# Editing a nanobody against a Corallincola STAS/SEC14 domain-containing protein

Target, a STAS/SEC14 domain-containing protein from Corallincola: MFASHGSYEISLLQNNSIVKVKFIGAWNKEAVFDFFDDLKKCPLAERWVAIADLTEWEGATPELTEAYLPVVDWCLAHGECATGHIYAKNWQYLFVEKLRLYRSQSIPQMSFTDESSAIAWANSQLHAVAV

Starting nanobody binder, numbered sequentially: QVQLQESGGGLVQAGGSLRLSCAASGSISSFNVVGWYRQAPGKEREFVATIGRGGNTGYADSVKGRFTISRDNAKNTVYLQMNSLKPEDTAVYYCAVWDGNVIRSGRDFGYWGQGTQVTVSS

Structure prediction before any mutation:
Amino acid sequence: MFASHGSYEISLLQNNSIVKVKFIGAWNKEAVFDFFDDLKKCPLAERWVAIADLTEWEGATPELTEAYLPVVDWCLAHGECATGHIYAKNWQYLFVEKLRLYRSQSIPQMSFTDESSAIAWANSQLHAVAV
Amino acid sequence: QVQLQESGGGLVQAGGSLRLSCAASGSISSFNVVGWYRQAPGKEREFVATIGRGGNTGYADSVKGRFTISRDNAKNTVYLQMNSLKPEDTAVYYCAVWDGNVIRSGRDFGYWGQGTQVTVSS
């Protein structure tokens, strides 16, 4: 019951300035801990954009949102300047609403239904100058 | 296939310095991420430092400010400069490369070297 459930792929694109994470299957908080450990090992650019690919994500236990807040905080402190989400179904979009609201005072966020649009947006965010 | 060979380990007094080298049989420039890890007796292998193809780096908190990772693609070598060494830095140090540009859950980074011993005496 408390073993890690769910899997992920972390891809570093554009000289490690775009971090695409594909979330796969049904997740529990233990999967968040495993993912966070691997994320902290990545040699990220000073300024980078996160792309969360939720298209194969099948849901999560209720405690996942709270367990993920330290991941959000770490990313913001370590150069994340924007976050994009790719989803296939509306419930995926709605499930992560708390996380979107948590980030909303800090960085731009946008949602997509295809990867190429998300990557194009990520590149535009990397070249944006904060005003 | 890539084979990795660490060198530069040895015995050094606390406060001293060593520079480790990791030489690759293939082109190191083809790998997005190269890293250093260490394992002390009776402990799990732990992350030390990583460097990306573009020169971006990551460090464990325990070594930040004391260790510097660098890569020299012309010499096909990655280095770990270790300054202000402490007895707790005693370990076998391994270099490793990612297999591709992706980390997958439940998998190691890819290819590992055989290790080089670093011993720091008090």
């Amino acid at each position: 019951m408390f073993a890690s459930h769910g899997s992920y792929e972390i891809s570093l694109l554009q000289n490690n300035s775009i971090v695409k994470v594909k979330f796969i299957g049904a997740w529990n908080k233990e999967a968040v801990f495993d993912f966070f450990d691997d994320l902290k090992k990545c040699p990220l650019a000073e300024r980078w954009v996160a792309i969360a690919d939720l298209t194969e994500w099948e849901g999560a236990t209720p405690e996942l949102t709270e367990a993920y807040l330290p991941v959000v905080d770490w990313c913001l402190a370590h150069g994340e300047c924007a976050t994009g989400h790719i989803y296939a179904k509306n419930w995926q979009y709605l499930f992560v609403e708390k996380l979107r609201l948590y980030r909303s005072q800090s960085i731009p966020q946008m949602s997509f239904t295809d990867e190429s649009s998300a990557i194009a947006w990520a590149n535009s965010q990397l070249h944006a100058v904060a005003v | 296939q890539v084979q990795l060979q660490e060198s530069g380990g040895g015995l050094v007094q606390a406060g001293g310095s060593l520079r480790l080298s990791c030489a690759a049989s293939g082109s190191i420039s083809s790998f997005n991420v190269v890293g250093w890890y260490r394992q002390a007796p009776g402990k799990e292998r732990e992350f030390v430092a990583t460097i990306g193809r573009g020169g971006n780096t990551g460090y464990a908190d325990s070594v930040k400010g004391r260790f510097t990772i660098s890569r020299d693609n012309a010499k096909n070598t990655v280095y770990l400069q270790m300054n202000s060494l402490k007895p707790e830095d005693t370990a076998v140090y391994y270099c490793a490369v990612w297999d591709g540009n992706v980390i997958r859950s439940g998998r190691d980074f890819g290819y590992w070297g055989q290790g080089t011993q670093v011993t720091v005496s008090s």

All structures and binding outcomes here are computed predictions, not measurements.

## Mutant 1

Q: The binder's valine 33 goes to isoleucine and asparagine 101 to aspartate. Val33, in CDR1, rests on target Pro43, while Asn101, in CDR3, shares a backbone hydrogen bond with target Leu12. What is the predicted consequence for binding?

A: Improvement. This mutant becomes the incumbent, the design on which further edits are made. Ile33 reaches target Leu12 as well as Pro43, and Asp101 keeps the backbone bond, though binder Trp98 loses contact with target Leu12 and Cys42. Isoleucine may cover this nonpolar patch better, but either edit could be responsible.

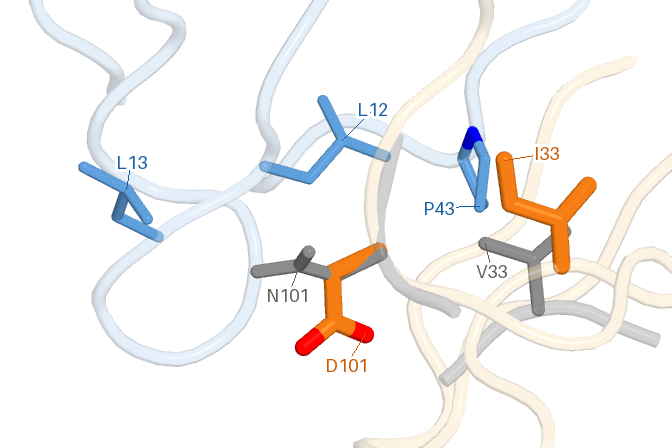
Valine 33 to isoleucine and asparagine 101 to aspartate, with old side chains gray, new ones orange, and target Leu12, Leu13 and Pro43 blue. The close-ups each come from a single predicted structure, whose polar contacts are dashed; the text follows the consensus of the predictions, so the two can differ.

## Mutant 2

Q: The binder edits are glycine 52 to leucine and aspartate 101 to asparagine. Gly52, in CDR2, grazes target Asn16 and Pro43, and Asp101 bonds to target Leu12. Is predicted binding a gain, a loss or neutral?

A: A large loss, with no reliable binding pose. Asparagine already made the backbone bond in the starting design, so crowding by leucine is the likelier cause.

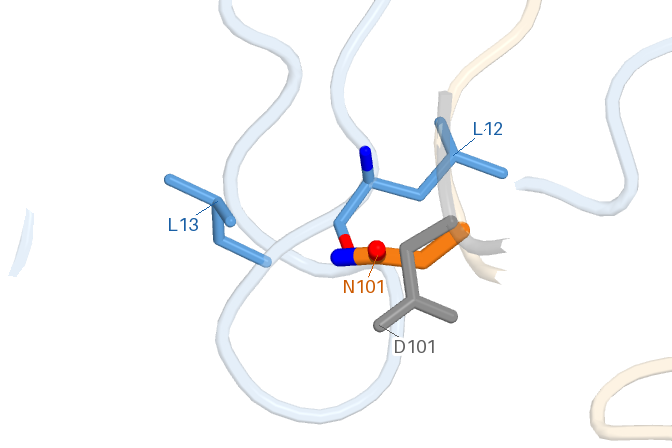
Aspartate 101 to asparagine, beside target Leu12 and Leu13.

## Mutant 3

Q: In CDR3, aspartate 101 goes to asparagine and serine 105 to isoleucine. Asp101 bonds to target Leu12, while Ser105 lies against target Ser7 and Tyr8 and hydrogen-bonds to the Tyr8 backbone through both backbone and side chain. Is predicted binding left intact?

A: No, it is severely impaired, and the binder cannot be placed with confidence. Isoleucine lacks serine's hydrogen-bonding hydroxyl, which may contribute.

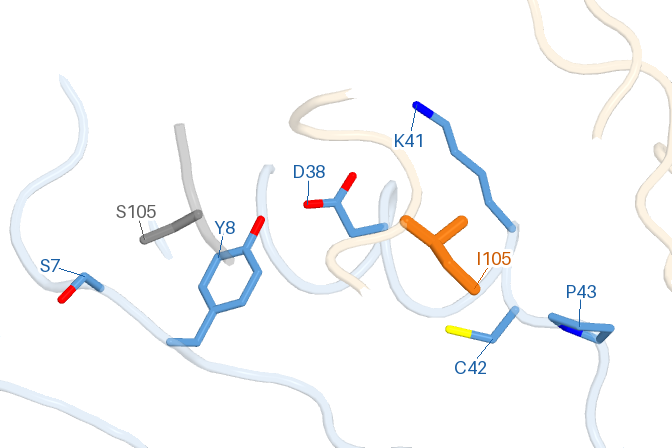
Serine 105 to isoleucine, overlaid on the incumbent's pose near target Ser7, Tyr8 and Asp38.

## Mutant 4

Q: In CDR3, aspartate 101 goes to isoleucine and valine 102 to isoleucine. Asp101 pairs with target Leu12, and Val102 brushes target Glu9, Ile10 and Ser11. Does this compromise predicted binding?

A: Yes, badly, and no dependable pose emerges. This stretch runs along a target strand, and the added nonpolar bulk may upset the pairing of the two backbones.

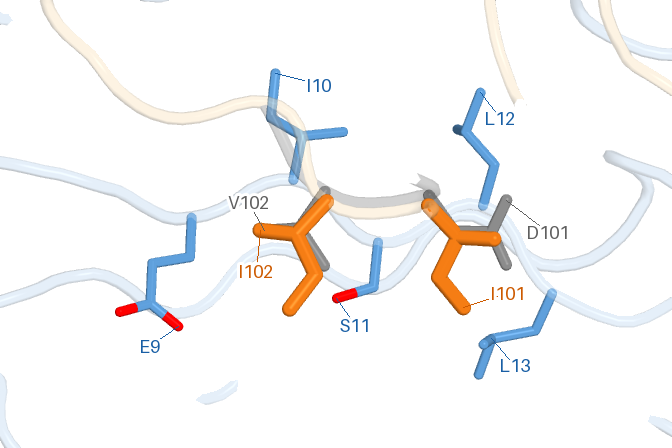
Aspartate 101 to isoleucine and valine 102 to isoleucine, along target Glu9 through Leu13.

## Mutant 5

Q: In CDR2, glycine 52 goes to leucine and asparagine 56 to phenylalanine. Gly52 skims target Asn16 and Pro43, while Asn56 bonds to the backbone of target Asn15 and rests on Leu44 and Ala45. Is this bad news for predicted binding?

A: Yes, very bad news, and the pose is uncertain. Phenylalanine cannot make asparagine's hydrogen bond, and either larger side chain might crowd the target's loops.

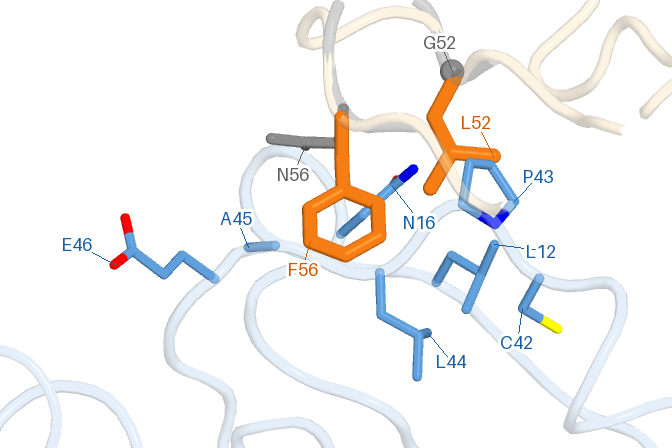
Glycine 52 to leucine and asparagine 56 to phenylalanine, overlaid on the incumbent's pose near target Asn16, Pro43, Leu44 and Ala45.

## Mutant 6

Q: The binder edits are aspartate 101 to tryptophan and serine 105 to histidine. The old residues hydrogen-bond to target Leu12 and Tyr8, respectively, at opposite ends of the paired strand. What is the predicted binding outcome?

A: A steep reduction, without a trustworthy pose. Rings may fit poorly where smaller polar side chains sit, though the two effects cannot be separated.

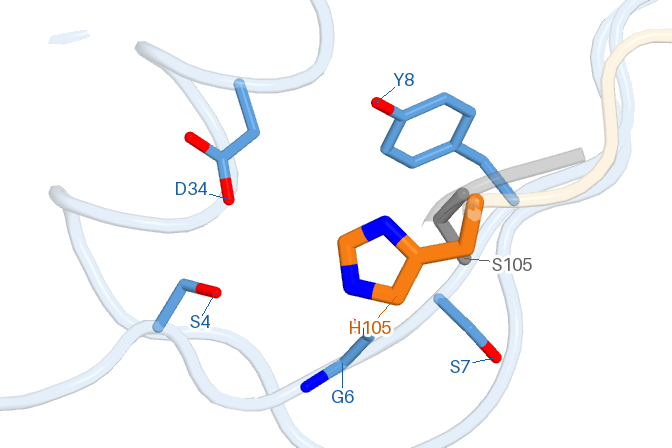
Serine 105 to histidine, near target Gly6, Ser7, Tyr8 and Asp34.

## Mutant 7

Q: In CDR2, isoleucine 51 goes to valine. Ile51 makes only glancing contact with target Pro43. What verdict describes the predicted effect on binding?

A: Improvement. Val51 is carried forward in the new incumbent. Its contact with target Pro43 is just as marginal, so the contacts do not explain the gain.

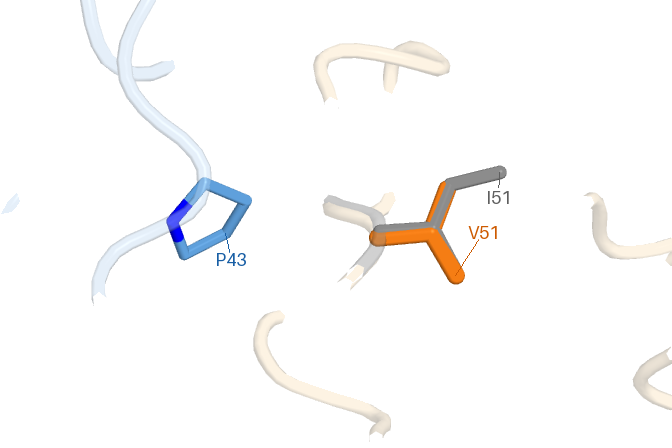
Isoleucine 51 to valine, beside target Pro43.

## Mutant 8

Q: In CDR2, threonine 50 goes to phenylalanine and glycine 52 to serine. Thr50 sits against target Pro43, and Gly52 lightly touches target Asn16 and Pro43. Which label fits predicted binding: gain, loss or neutral?

A: Loss, and a heavy one, with no convincing pose. Both edits add volume near target Pro43, where room may be scarce.

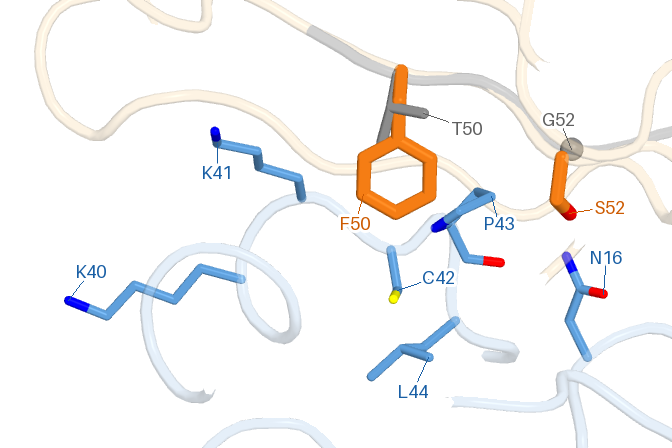
Threonine 50 to phenylalanine and glycine 52 to serine, overlaid on the incumbent's pose near target Asn16, Lys41, Cys42 and Pro43.

## Mutant 9

Q: The binder's isoleucine 33 goes to glutamine and serine 105 to threonine. Ile33 covers target Leu12 and Pro43, and Ser105 engages target Ser7 and Tyr8. Does predicted binding stay intact?

A: No, it is greatly impaired, and the binder's placement is unreliable. Glutamine brings a polar amide to a nonpolar patch, while threonine keeps the hydroxyl but adds a methyl group beside the target strand. Either could do the damage.

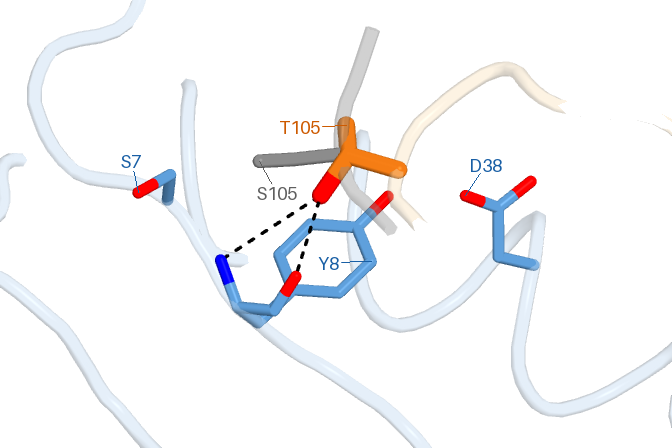
Serine 105 to threonine, near target Ser7, Tyr8 and Asp38.

## Mutant 10

Q: In CDR3, tryptophan 98 goes to arginine and arginine 107 to serine. Neither old residue touches the target consistently in the incumbent. Tell me whether predicted binding is compromised.

A: It isn't; it is predicted to strengthen, and both edits join the incumbent. The new residues also lack steady target contacts, although binder Thr50 now meets target Cys42. The benefit may be indirect, and the contacts leave its cause unclear.

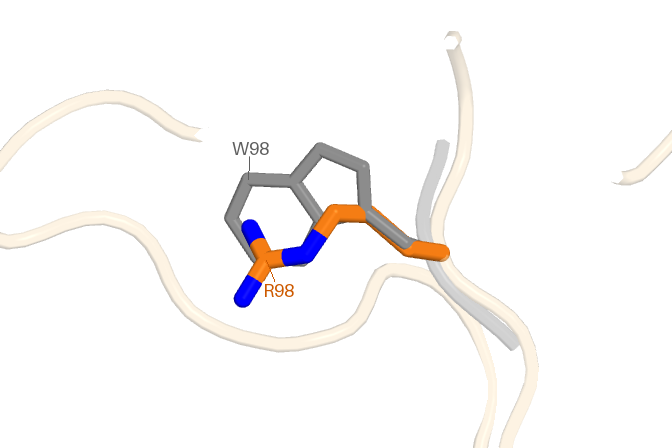
Tryptophan 98 to arginine, with no target residue near enough to draw.

## Mutant 11

Q: The binder's threonine 50 goes to tryptophan. Thr50 nestles against target Cys42 and Pro43. May I ask whether that is bad news for predicted binding?

A: Yes, it is very bad news. Trp50 keeps those contacts and adds target Lys41, but binder Asn56 loses its bond to the backbone of target Asn15. The large ring may displace CDR2, costing more than the extra contact brings.

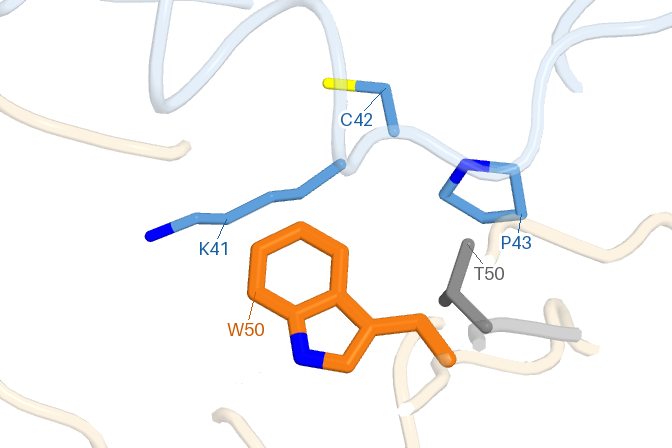
Threonine 50 to tryptophan, against target Lys41, Cys42 and Pro43.

## Mutant 12

Q: The binder's asparagine 56 goes to serine and isoleucine 103 to valine. Asn56 contacts target Asn15, Leu44 and Ala45, while Ile103, in CDR3, shares a backbone bond with target Ile10 and leans on Asp38. What happens to predicted binding?

A: It improves, and both edits enter the incumbent. Ser56 trades the old contacts for hydrogen bonds to target Asn16 and the Pro43 backbone. Val103 retains the backbone bond and target Asp38 contact, and also packs against Ile10. The smaller side chains may seat more snugly, though neither can be credited alone.

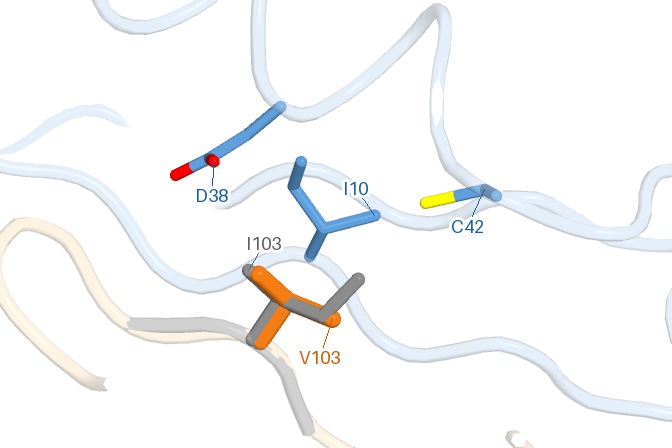
Isoleucine 103 to valine, among target Ile10, Asp38 and Cys42.

## Mutant 13

Q: The binder's serine 56 goes to asparagine and valine 103 to phenylalanine. Ser56 bridges target Asn16 and Pro43, and Val103 touches target Ile10 and Asp38. How does predicted binding respond?

A: Decline, and a sharp one. Asn56 recovers its earlier contacts at the expense of serine's bonds, while Phe103 additionally reaches target Lys41 and Cys42. The ring may overfill this space, and the lost bonds may also matter.

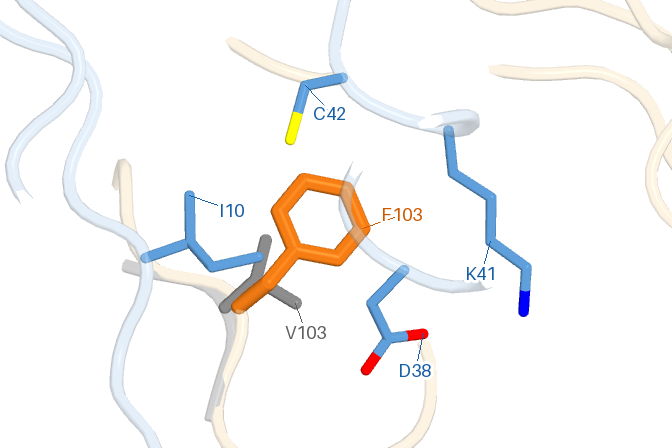
Valine 103 to phenylalanine, among target Ile10, Asp38, Lys41 and Cys42.

## Mutant 14

Q: The binder edit is threonine 50 to methionine, at the contact with target Cys42 and Pro43. Is this a gain, a loss or neutral for predicted binding?

A: A major loss, with no credible pose. Even a flexible side chain fares poorly, suggesting that this site needs threonine's compactness or its hydroxyl.

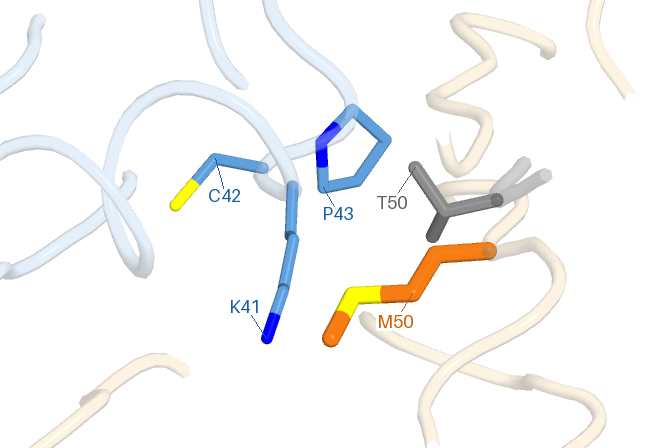
Threonine 50 to methionine, beside target Lys41, Cys42 and Pro43.

## Mutant 15

Q: The binder's aspartate 101 goes to valine. Asp101 hydrogen-bonds to target Leu12, backbone to backbone. Does the edit leave predicted binding intact?

A: No, it weakens it drastically. Val101 loses the bond and only skims target Ile10, Ser11 and Leu12. Binder Thr50 leaves target Cys42 and bonds to the Lys41 backbone. A polar side chain at 101 may help hold CDR3 in the shape that backbone pairing requires.

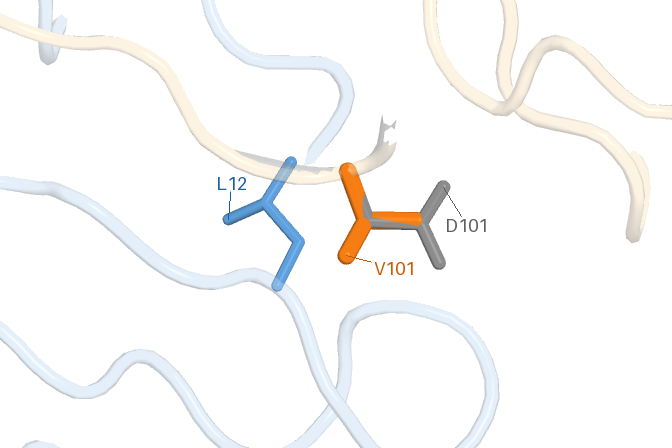
Aspartate 101 to valine, beside target Leu12.

## Mutant 16

Q: The binder's threonine 50 goes to tryptophan, this time with Ser56 and Val103 present. Thr50 touches target Cys42 and Pro43. Is predicted binding compromised?

A: Yes, severely. Trp50 again contacts target Lys41, Cys42 and Pro43, but no bond is lost elsewhere. This suggests that the trouble lies at position 50 itself, beyond the bond lost in mutant 11.

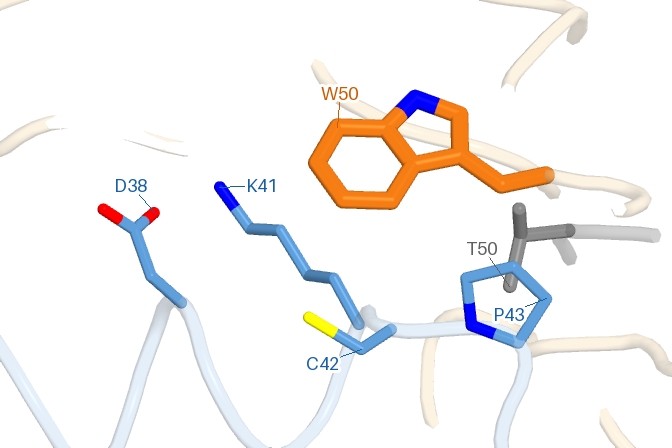
Threonine 50 to tryptophan, near target Asp38, Lys41, Cys42 and Pro43.

## Mutant 17

Q: The binder's serine 56 goes to isoleucine and valine 102 to asparagine. Ser56 bonds to target Asn16 and Pro43, and Val102 now rests on target Glu9. Would this be bad news for predicted binding?

A: Yes, very much so, and the pose is left in doubt. Isoleucine cannot replace serine's hydrogen bonds, and asparagine suits strands less well than valine, so both edits may contribute.

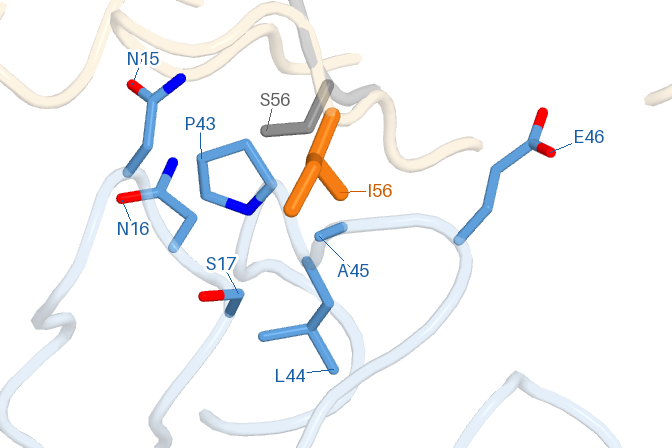
Serine 56 to isoleucine, overlaid on the incumbent's pose near target Asn15, Asn16, Pro43 and Leu44.

## Mutant 18

Q: The binder's serine 56 goes to glycine and aspartate 101 to tyrosine. Ser56 links target Asn16 and Pro43, and Asp101 pairs with target Leu12. What binding outcome is predicted?

A: A large reduction. Gly56 merely grazes target Pro43 and Leu44, while Tyr101 keeps the backbone bond. Binder Val102 loses target Glu9, and binder Thr50 swaps its contact with target Cys42 for a bond to the Lys41 backbone. Removing serine's hydroxyl is a plausible cause, but tyrosine may also shift CDR3.

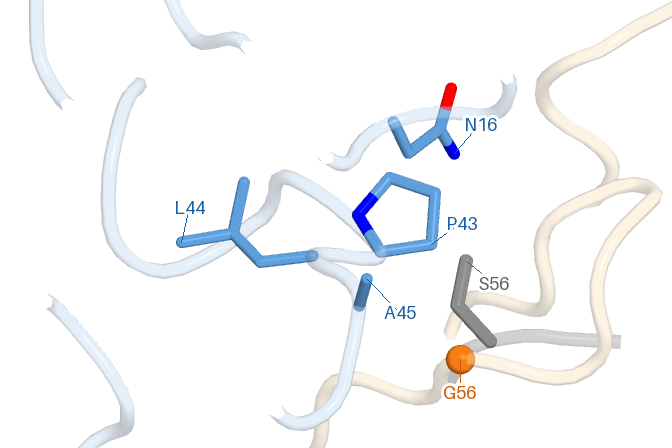
Serine 56 to glycine, near target Asn16, Pro43, Leu44 and Ala45.

## The final design and what the target wants

Mutant 12 is the overall best, with a confidently modelled interface and far better predicted binding than the start. It carries valine 33 to isoleucine, isoleucine 51 to valine, asparagine 56 to serine, tryptophan 98 to arginine, asparagine 101 to aspartate, isoleucine 103 to valine and arginine 107 to serine.

Final sequence: QVQLQESGGGLVQAGGSLRLSCAASGSISSFNIVGWYRQAPGKEREFVATVGRGGSTGYADSVKGRFTISRDNAKNTVYLQMNSLKPEDTAVYYCAVRDGDVVRSGSDFGYWGQGTQVTVSS

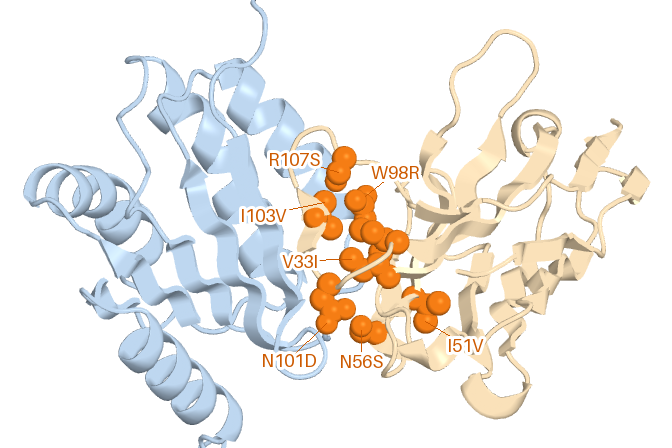
The final complex, with the target pale blue, the binder pale orange and side chains that differ from the start as orange spheres.

The predictions favor a CDR3 that pairs with the target's strand, joining the backbones of binder Asp101, Val103 and Ser105 to target Leu12, Ile10 and Tyr8. They prefer aspartate at 101, a modest nonpolar side chain at 103 and serine's small hydroxyl-bearing side chain at 105. Binder Val102 and Arg104 both lie against target Glu9, with the arginine forming a salt bridge.

Around target Pro43, they favor nonpolar Ile33, compact Thr50 and Gly52, and hydrogen-bonding Ser56 on the binder. Binder Asn32 bonds to target Asn16, and framework Phe47 rests on target Lys41, though these two and Arg104 are never varied. Binder Val51, Arg98 and Ser107 accompany gains that their own contacts do not explain.

The clearest things to avoid in the binder are tryptophan or methionine at 50 and valine at 101, each tested alone. Paired edits also argue, less directly, against extra bulk at 52, 103 or 105, a polar residue at 33, and the loss of hydrogen bonding at 56.